Substitutions in a minibinder against a Pontibacter fasciclin domain protein

The target is a fasciclin domain-containing protein from Pontibacter.

Target sequence: MLFNIMKLLYQKLYANIAIIVLLLVYLQPVQAQEMALVPKERMTLMQYVMQERPVLAGLITKAGLTPMLSDKELYTVLAPPEAELTALQQLAPARLRAVISNHILKGAYLEKDLKDGSTVETVAQTKLNIFRKKDHTLVDGVRIESANTQVENGVLHGLSGKLTLE

Starting binder sequence: SEKKQKKQIAFSLAQSAYKLAKENGNDKADEAFTAFNIYLVGVDDDEEKMKEALEEFIEVLSQ

Predicted starting complex, target first:
């Protein structure tokens, strides 16, 4: 009893100290911070989206999905073009969550893992039909334009357009 | 730009803190991280506001 309680308190102290040290790094000049940038393979999906797809990042955040894409669980993000996402910025968070969740698969699916004629399930618990053509893949009729961006906790595929909620 | 990069760095630091808090069983980590990110996306490129938001987030995780 006492030993386990002391171990728990000790672990909490270390966590708080480490978190405070991270804050001190933020106080440094930007030039020093730039040297600490993370290579793509060690980024989370959320870090990658924040860097490369700012409109999508804002939508994911408004939808309350940032923790999900920032943890160790594997996901696949099907990212529409940024221009197609701007109209979604007006949606209420609950509605946006439904739309964005329809673009996220549980598990890491490289394009080769998307088998012709199969279905895959989204985080929204909808099913997307996969069709393989000679030189591209369709997800519910939407073409994958840039495939197989791999990061620490999953994969991102760029789509030619938005997926429709059913 | 330096200000756009500052927002990305603030997010990366907050995410590292979030992952550490989750590993140590902090039950407030998901809610606190979500609130921080909603604020960070909506804030201008105001470095002082980003710093204050990060400090508040760290304080919540340290409780």
């Amino acid at each position: 009893m006492l030993f386990n309680i002391m171990k728990l308190l000790y672990q909490k102290l270390y966590a708080n100290i480490a978190i405070i040290v991270l804050l001190l790094v933020y106080l440094q000049p930007v030039q020093a911070q730039e040297m600490a940038l993370v290579p793509k393979e060690r980024m989370t999906l959320m870090q990658y989206v924040m860097q490369e797809r700012p409109v999508l990042a804002g939508l994911i955040t408004k939808a309350g999905l940032t923790p999900m894409l920032s943890d160790k669980e594997l996901y696949t993000v099907l990212a529409p073009p940024e221009a197609e996402l701007t109209a979604l910025q007006q949606l209420a968070p609950a509605r946006l969550r439904a739309v964005i969740s329809n673009h996220i698969l549980k598990g890491a699916y490289l394009e080769k893992d998307l088998k012709d004629g199969s279905t895959v399930e989204t985080v929204a618990q909808t099913k997307l039909n996969i069709f393989r053509k000679k030189d591209h893949t369709l997800v519910d009729g939407v073409r994958i334009e840039s495939a197989n961006t791999q990061v620490e906790n999953g994969v991102l595929h760029g789509l030619s357009g938005k997926l429709t909620l059913e | 730009s330096e200000k756009k990069q500052k927002k990305q760095i603030a997010f990366s630091l907050a995410q590292s803190a979030y992952k550490l808090a989750k590993e140590n069983g902090n039950d407030k980590a998901d809610e606190a991280f979500t609130a921080f990110n909603i604020y960070l996306v909506g804030v201008d490129d105001d470095e002082e506001k980003m710093k204050e938001a990060l400090e508040e987030f760290i304080e919540v995780l340290s409780q």

Every structure and outcome described here is a computed prediction, not a laboratory measurement.

1. With Q5->P/S12->D in the binder's first helix, predicted affinity is lower than for the starting design, which remains the current lead. Binder Q5 only grazes target V30, E34 and L37, while binder S12 hydrogen-bonds to target Q47. The variant cannot be placed on the target with confidence. Proline may disturb the helix, and aspartate may suit the serine's site poorly, but their effects cannot be separated.

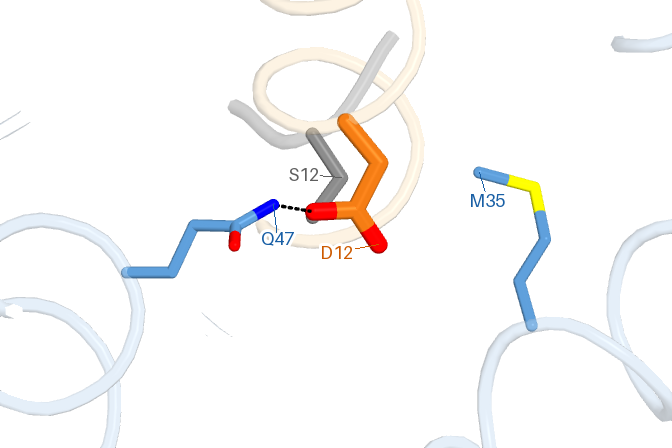
S12->D near target M35 and Q47, with the old side chain in gray, the new one in orange and target residues in blue. The close-ups each come from a single predicted structure, whose polar contacts are dashed; a bond that most other predictions lack is treated as absent in the text.

2. F11->L/N37->Q gives a far lower predicted affinity. In the current lead, F11 on the first helix rests against target M46, Q47, M50 and T66, and N37 on the second helix also meets target T66. No reliable binding geometry emerges for the variant. Leucine plausibly fills the methionine-lined site less well than a flat ring, although the longer amide at position 37 may share the blame.

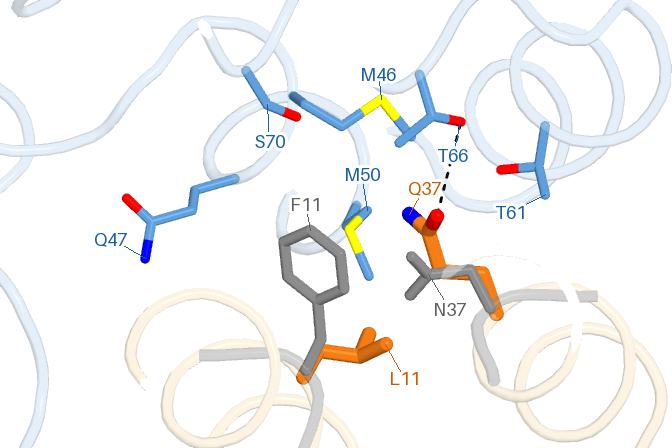
F11->L/N37->Q among target M46, Q47, M50, T61 and T66.

3. Predicted affinity is far lower with F11->Y alone. The substitution adds only a hydroxyl to the ring lying against target M46 and M50, yet the modelled complex becomes uncertain. A buried hydroxyl needs both room and a hydrogen-bond partner, and this largely nonpolar site probably fails to supply one or the other.

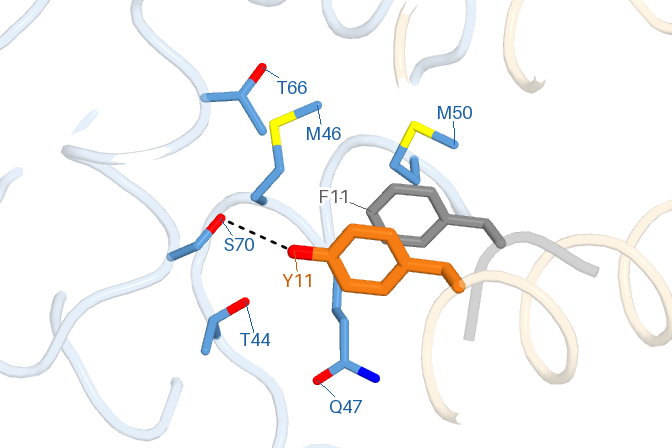
F11->Y beside target M46, Q47, M50 and T66.

4. Q15->M lowers predicted affinity sharply. Binder Q15, one helical turn beyond F11, lies against target T44, Q47 and S70 and hydrogen-bonds to each. Methionine has a similar reach but cannot reproduce the amide's bonding, and the variant has no dependable placement. This polar patch appears to need more than a side chain of suitable size.

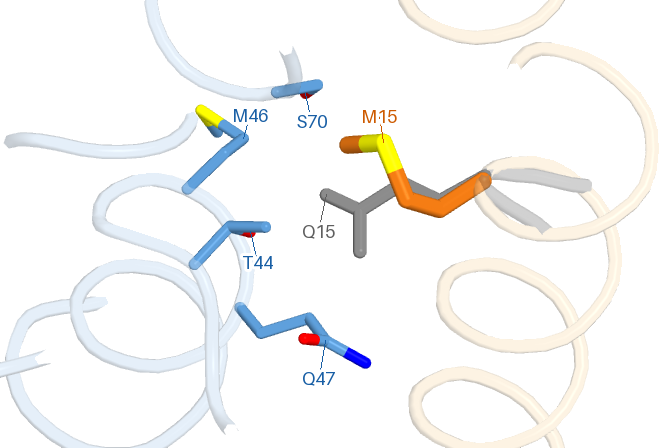
Q15->M laid onto the current lead's pose, with target T44, M46, Q47 and S70.

5. For F33->S, on the second helix, predicted affinity is much lower. The binder's phenylalanine covers target T66, P67 and S70, and with serine there the binding arrangement is unresolved. Aromatic rings sit well against proline, and a small polar side chain presumably leaves that surface uncovered.

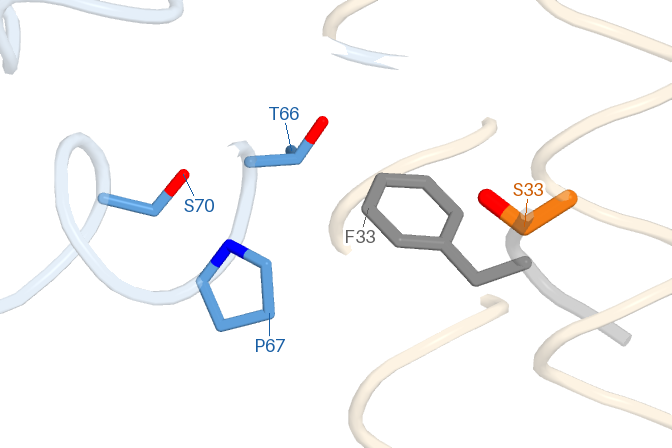
F33->S opposite target T66, P67 and S70.

6. S16->K/E47->D yields a higher predicted affinity and becomes the current lead. Binder K16 leans on target L22 as the serine does, and D47 on the third helix, like the glutamate, only brushes target Y26. Elsewhere, binder S12 gains a hydrogen bond to the backbone of target A36, and binder L13 settles against that alanine. Binder E2 and K6 leave target V30, and binder Q15 loses its packing against target Q47. The direct contacts do not explain the gain, and neither substitution can be credited alone.

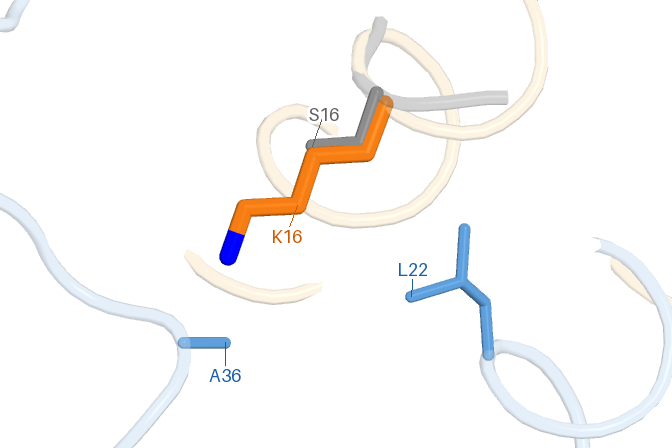
S16->K with target L22 and A36.

7. Under K22->Q, predicted affinity is lower. Binder K22, late in the first helix, makes only glancing contact with target D71, so packing hardly accounts for the variant's uncertain placement. One possibility is that the lysine's positive charge attracts the aspartate at a distance, which neutral glutamine cannot do.

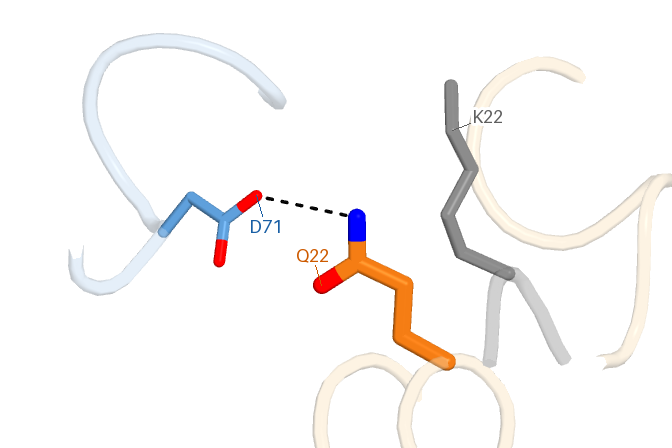
K22->Q near target D71.

8. Q8->M raises predicted affinity and is carried forward. Where the binder's glutamine meets only target Q51, methionine also reaches target Q47 and M50. Its flexible, nonpolar chain probably extends the hydrophobic patch around binder F11, one turn away. Binder Q15 also recovers its packing against target Q47, and binder D47 gains a hydrogen bond to target Y26.

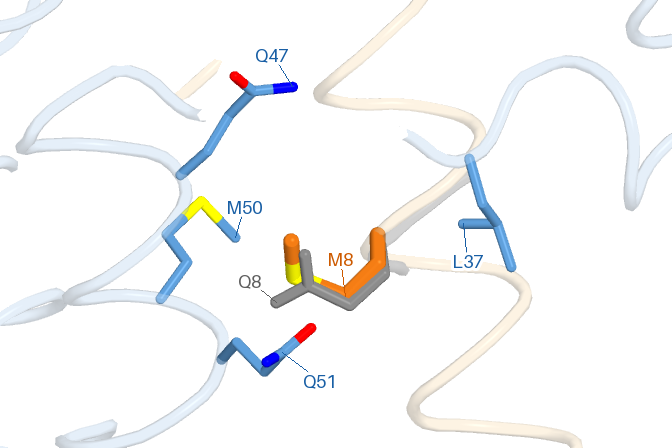
Q8->M among target L37, Q47, M50 and Q51.

9. L20->A/K51->F leaves predicted affinity about the same, and the current lead stands. Binder L20 lies against target A18 and I19, whereas alanine keeps no stable contact. On the third helix, phenylalanine retains the lysine's contact with target Y26 but not with L27. The binder shifts, losing the packing of its I9 and A10 against target Q33 and Y26, respectively, and the bond from its Q15 to target S70. The substitutions may offset each other, or both may be neutral.

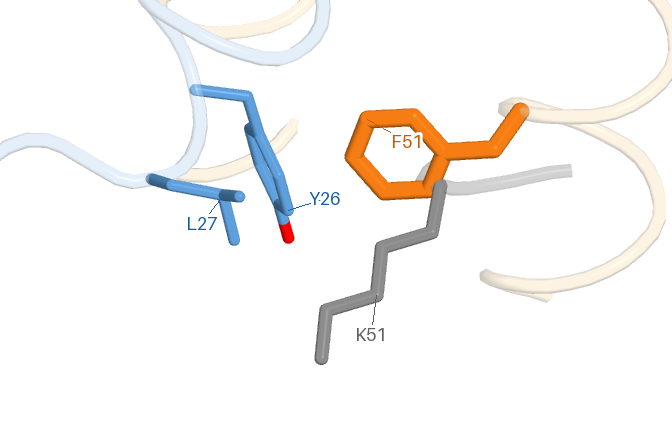
K51->F beside target Y26 and L27.

10. With F11->W, predicted affinity falls steeply. The phenyl ring's seat among target M46, Q47, M50 and T66 gives way to an ill-defined complex, possibly because the indole is too bulky. Taken with tyrosine, and less directly leucine, this suggests a site closely matched to phenylalanine in size, shape and lack of polarity.

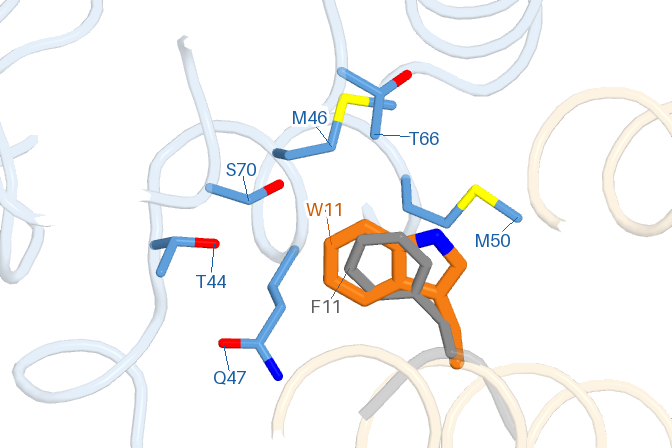
F11->W with target M46, Q47, M50 and T66.

11. K51->L makes predicted affinity higher, and this variant takes over as the current lead. The binder's lysine lies along target Y26 and L27, while leucine engages target L22 and Y26. As the binder repositions, its I9 gains target V25 and A36, its L13 trades target V25 and Y26 for A18, and its A10 leaves target Y26. An uncharged aliphatic side chain plausibly suits this hydrophobic face of a target helix. Phenylalanine might also suit it, but that test includes a second substitution.

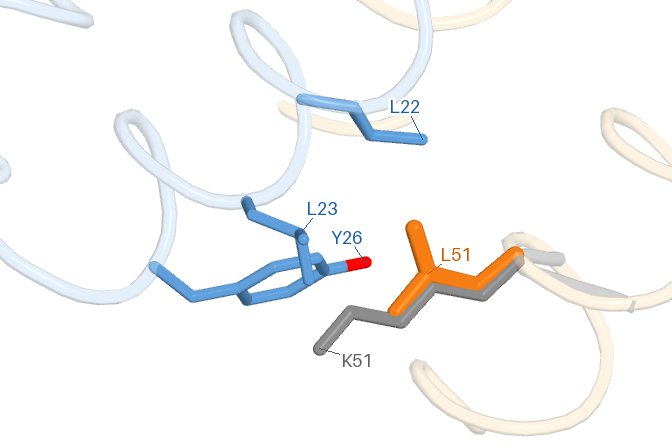
K51->L with target L22, L23 and Y26, the old binder laid onto the new pose.

12. Predicted affinity is higher with K19->R, which joins the current lead. Arginine preserves the lysine's salt bridge to target E152, adds hydrogen bonds to the backbone of target S70 and D71, and rests against D71. Its broad guanidinium group can serve a carboxylate and backbone carbonyls at once, a likely source of the gain. Binder E23 also regains the salt bridge to target K72 seen in the starting design, while binder M8 and I9 lose touch with target Q51 and A36, respectively.

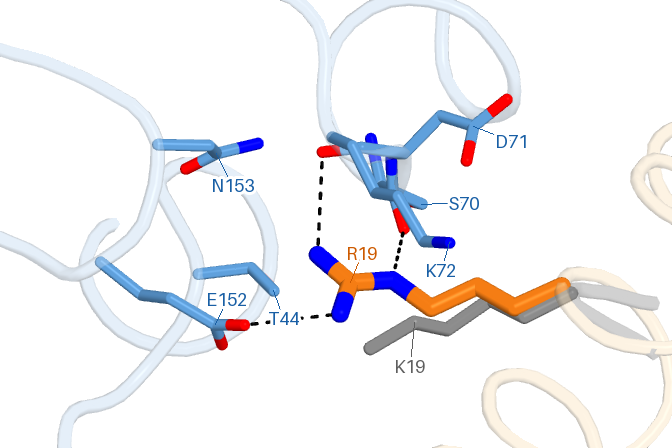
K19->R among target S70, D71, K72 and E152.

13. Q15->E has little effect on predicted affinity and is not retained. Glutamate keeps the glutamine's packing and its hydrogen bonds to target T44 and Q47, adding a bond to target S70. Binder I9 picks up target M35, but binder S12 loses its bond to target Q47, and binder Y18 and R19 no longer press against target D71. The contrast with methionine suggests that hydrogen bonding at this reach matters more than charge.

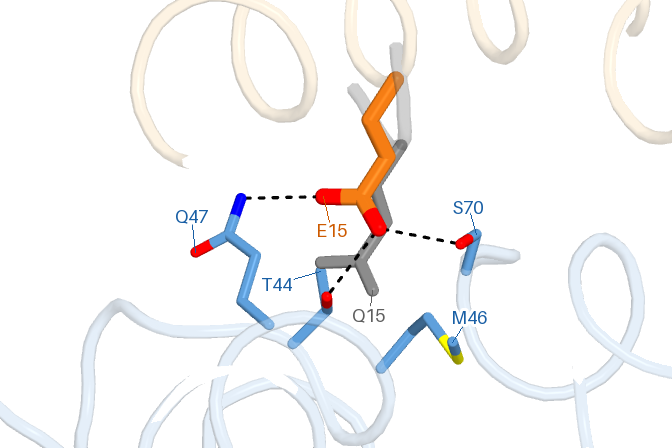
Q15->E facing target T44, M46, Q47 and S70.

14. T34->W results in lower predicted affinity. The threonine, on the binder's second helix, only skims target G64 and P67. Tryptophan lies against target G64 and hydrogen-bonds to the backbone of target T61, so the contacts do not explain the decline. Accommodating the large ring may cost more than its new interactions return.

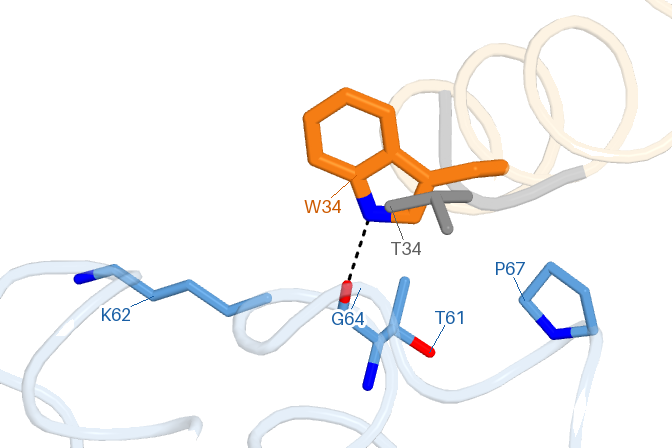
T34->W near target T61, K62, G64 and P67.

15. After Q5->L, predicted affinity is essentially unchanged, so the current lead keeps glutamine. That residue scarcely reaches target Q33, whereas leucine nestles against target Q33, E34 and L37. These partly polar neighbors may offer little reward for added hydrophobic contact.

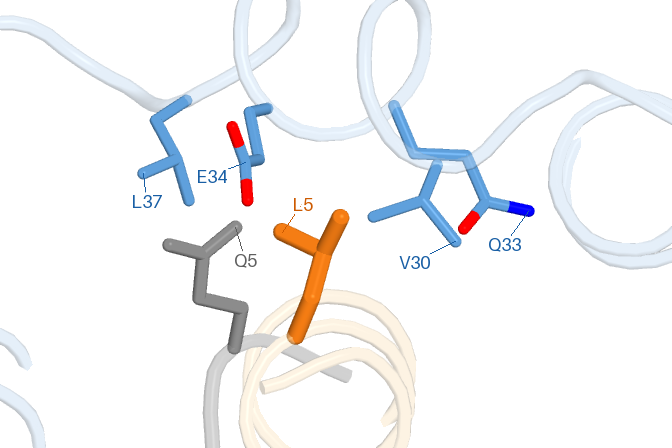
Q5->L beside target V30, Q33, E34 and L37.

16. Q15->Y brings a far lower predicted affinity. The binder's glutamine hydrogen-bonds to target T44 and Q47 and adjoins target S70, while the tyrosine variant finds no convincing fit. Tyrosine can form hydrogen bonds, but its rigid ring probably crowds the patch and holds the hydroxyl beyond the partners that glutamine and glutamate reach.

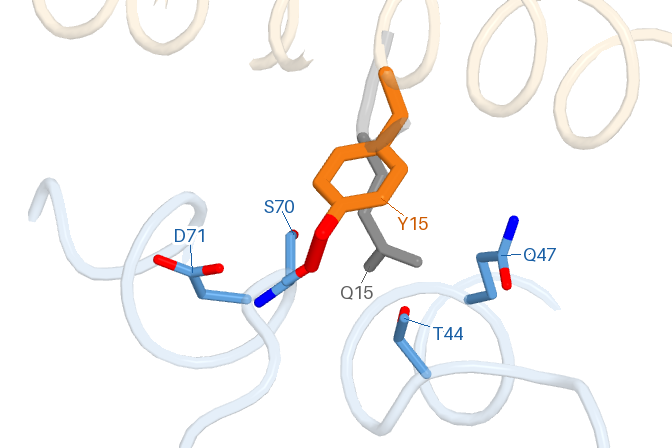
Q15->Y with target T44, Q47, S70 and D71.

17. Predicted affinity is much lower for K22->V. The binder's lysine has only a marginal contact with target D71, and the variant's position on the target is uncertain, so any explanation is indirect. Both valine and glutamine remove a positive charge near the aspartate. Valine is also branched close to the backbone and less favorable in helices, which could account for its larger penalty.

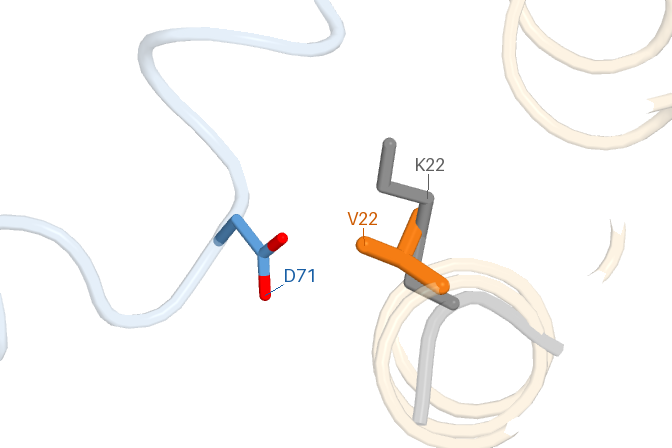
K22->V laid onto the current lead's pose, near target D71.

18. With N37->T, predicted affinity holds roughly steady, and the substitution is not carried forward. Threonine maintains the asparagine's packing against target T66 and adds a hydrogen bond to it. Binder Q5 and T34 also close in on target Q33 and G64, respectively. The new bond may simply replace one to water, leaving little net benefit.

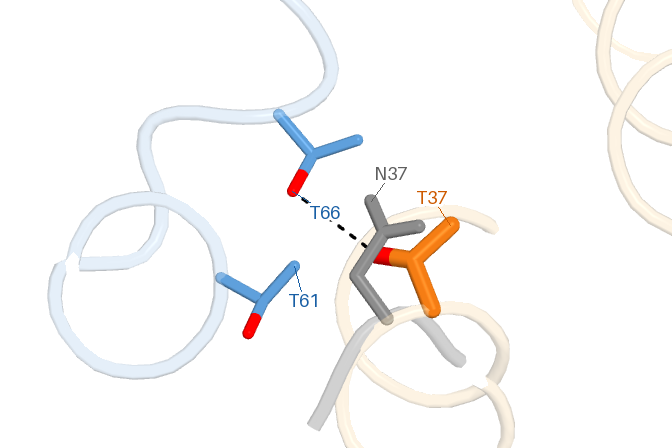
N37->T next to target T61 and T66.

19. K4->Y produces a predicted affinity comparable to that of the current lead, which stays in place. Near the start of the first helix, the binder's lysine lies against target Q51 and hydrogen-bonds to its backbone. Tyrosine makes the same kinds of contact with target M50 instead, apparently an even exchange.

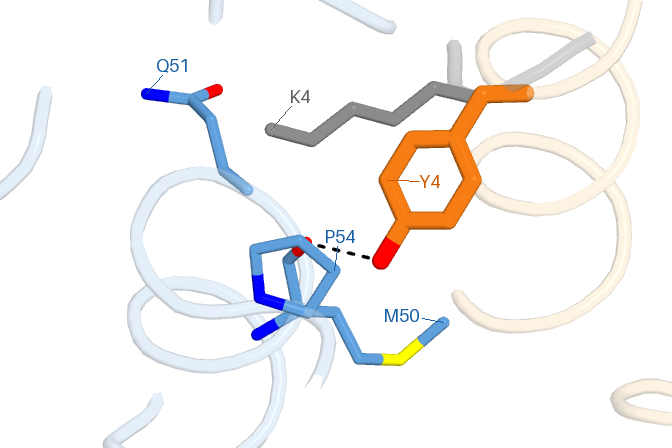
K4->Y near target M50, Q51 and P54.

The best design overall is variant 12, which carries Q8->M/S16->K/K19->R/E47->D/K51->L. Its predicted affinity is far higher than that of the starting design, and its interface is modelled with confidence.

Final binder sequence: SEKKQKKMIAFSLAQKAYRLAKENGNDKADEAFTAFNIYLVGVDDDDEKMLEALEEFIEVLSQ

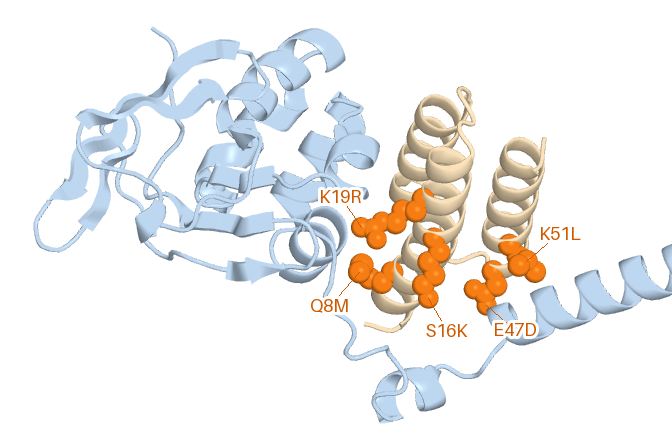
The whole final complex, with the target in pale blue, the binder in pale orange and the side chains that differ from the start as orange spheres.

The predictions favor a binder whose first helix presents a nonpolar patch followed by a polar one. Binder F11 occupies the site formed by target M46, Q47, M50 and T66, with methionine at binder position 8 extending the contact. Binder position 15 calls for a hydrogen-bonding side chain of glutamine's or glutamate's length, facing target T44, Q47 and S70. Arginine is preferred to lysine at binder position 19, where it links target E152 to the backbone of target S70 and D71, and lysine is best kept at position 22 despite its slight contact.

On the other helices, the predictions favor phenylalanine at binder position 33, over target T66, P67 and S70, and leucine at position 51, against target L22, L23 and Y26. Binder K16 and D47 are supported only as a pair. Positions 4, 5 and 37 tolerate tyrosine, leucine and threonine, respectively, without clear gain.

The same predictions argue against enlarging or hydroxylating the binder's F11, placing methionine or tyrosine at position 15, removing the charge at 22, reducing F33 to a small polar residue, or adding a bulky ring at 34. The pairs Q5->P/S12->D and F11->L/N37->Q are also disfavored. Added contacts alone are a poor guide, since several variants gain them with no rise in predicted affinity.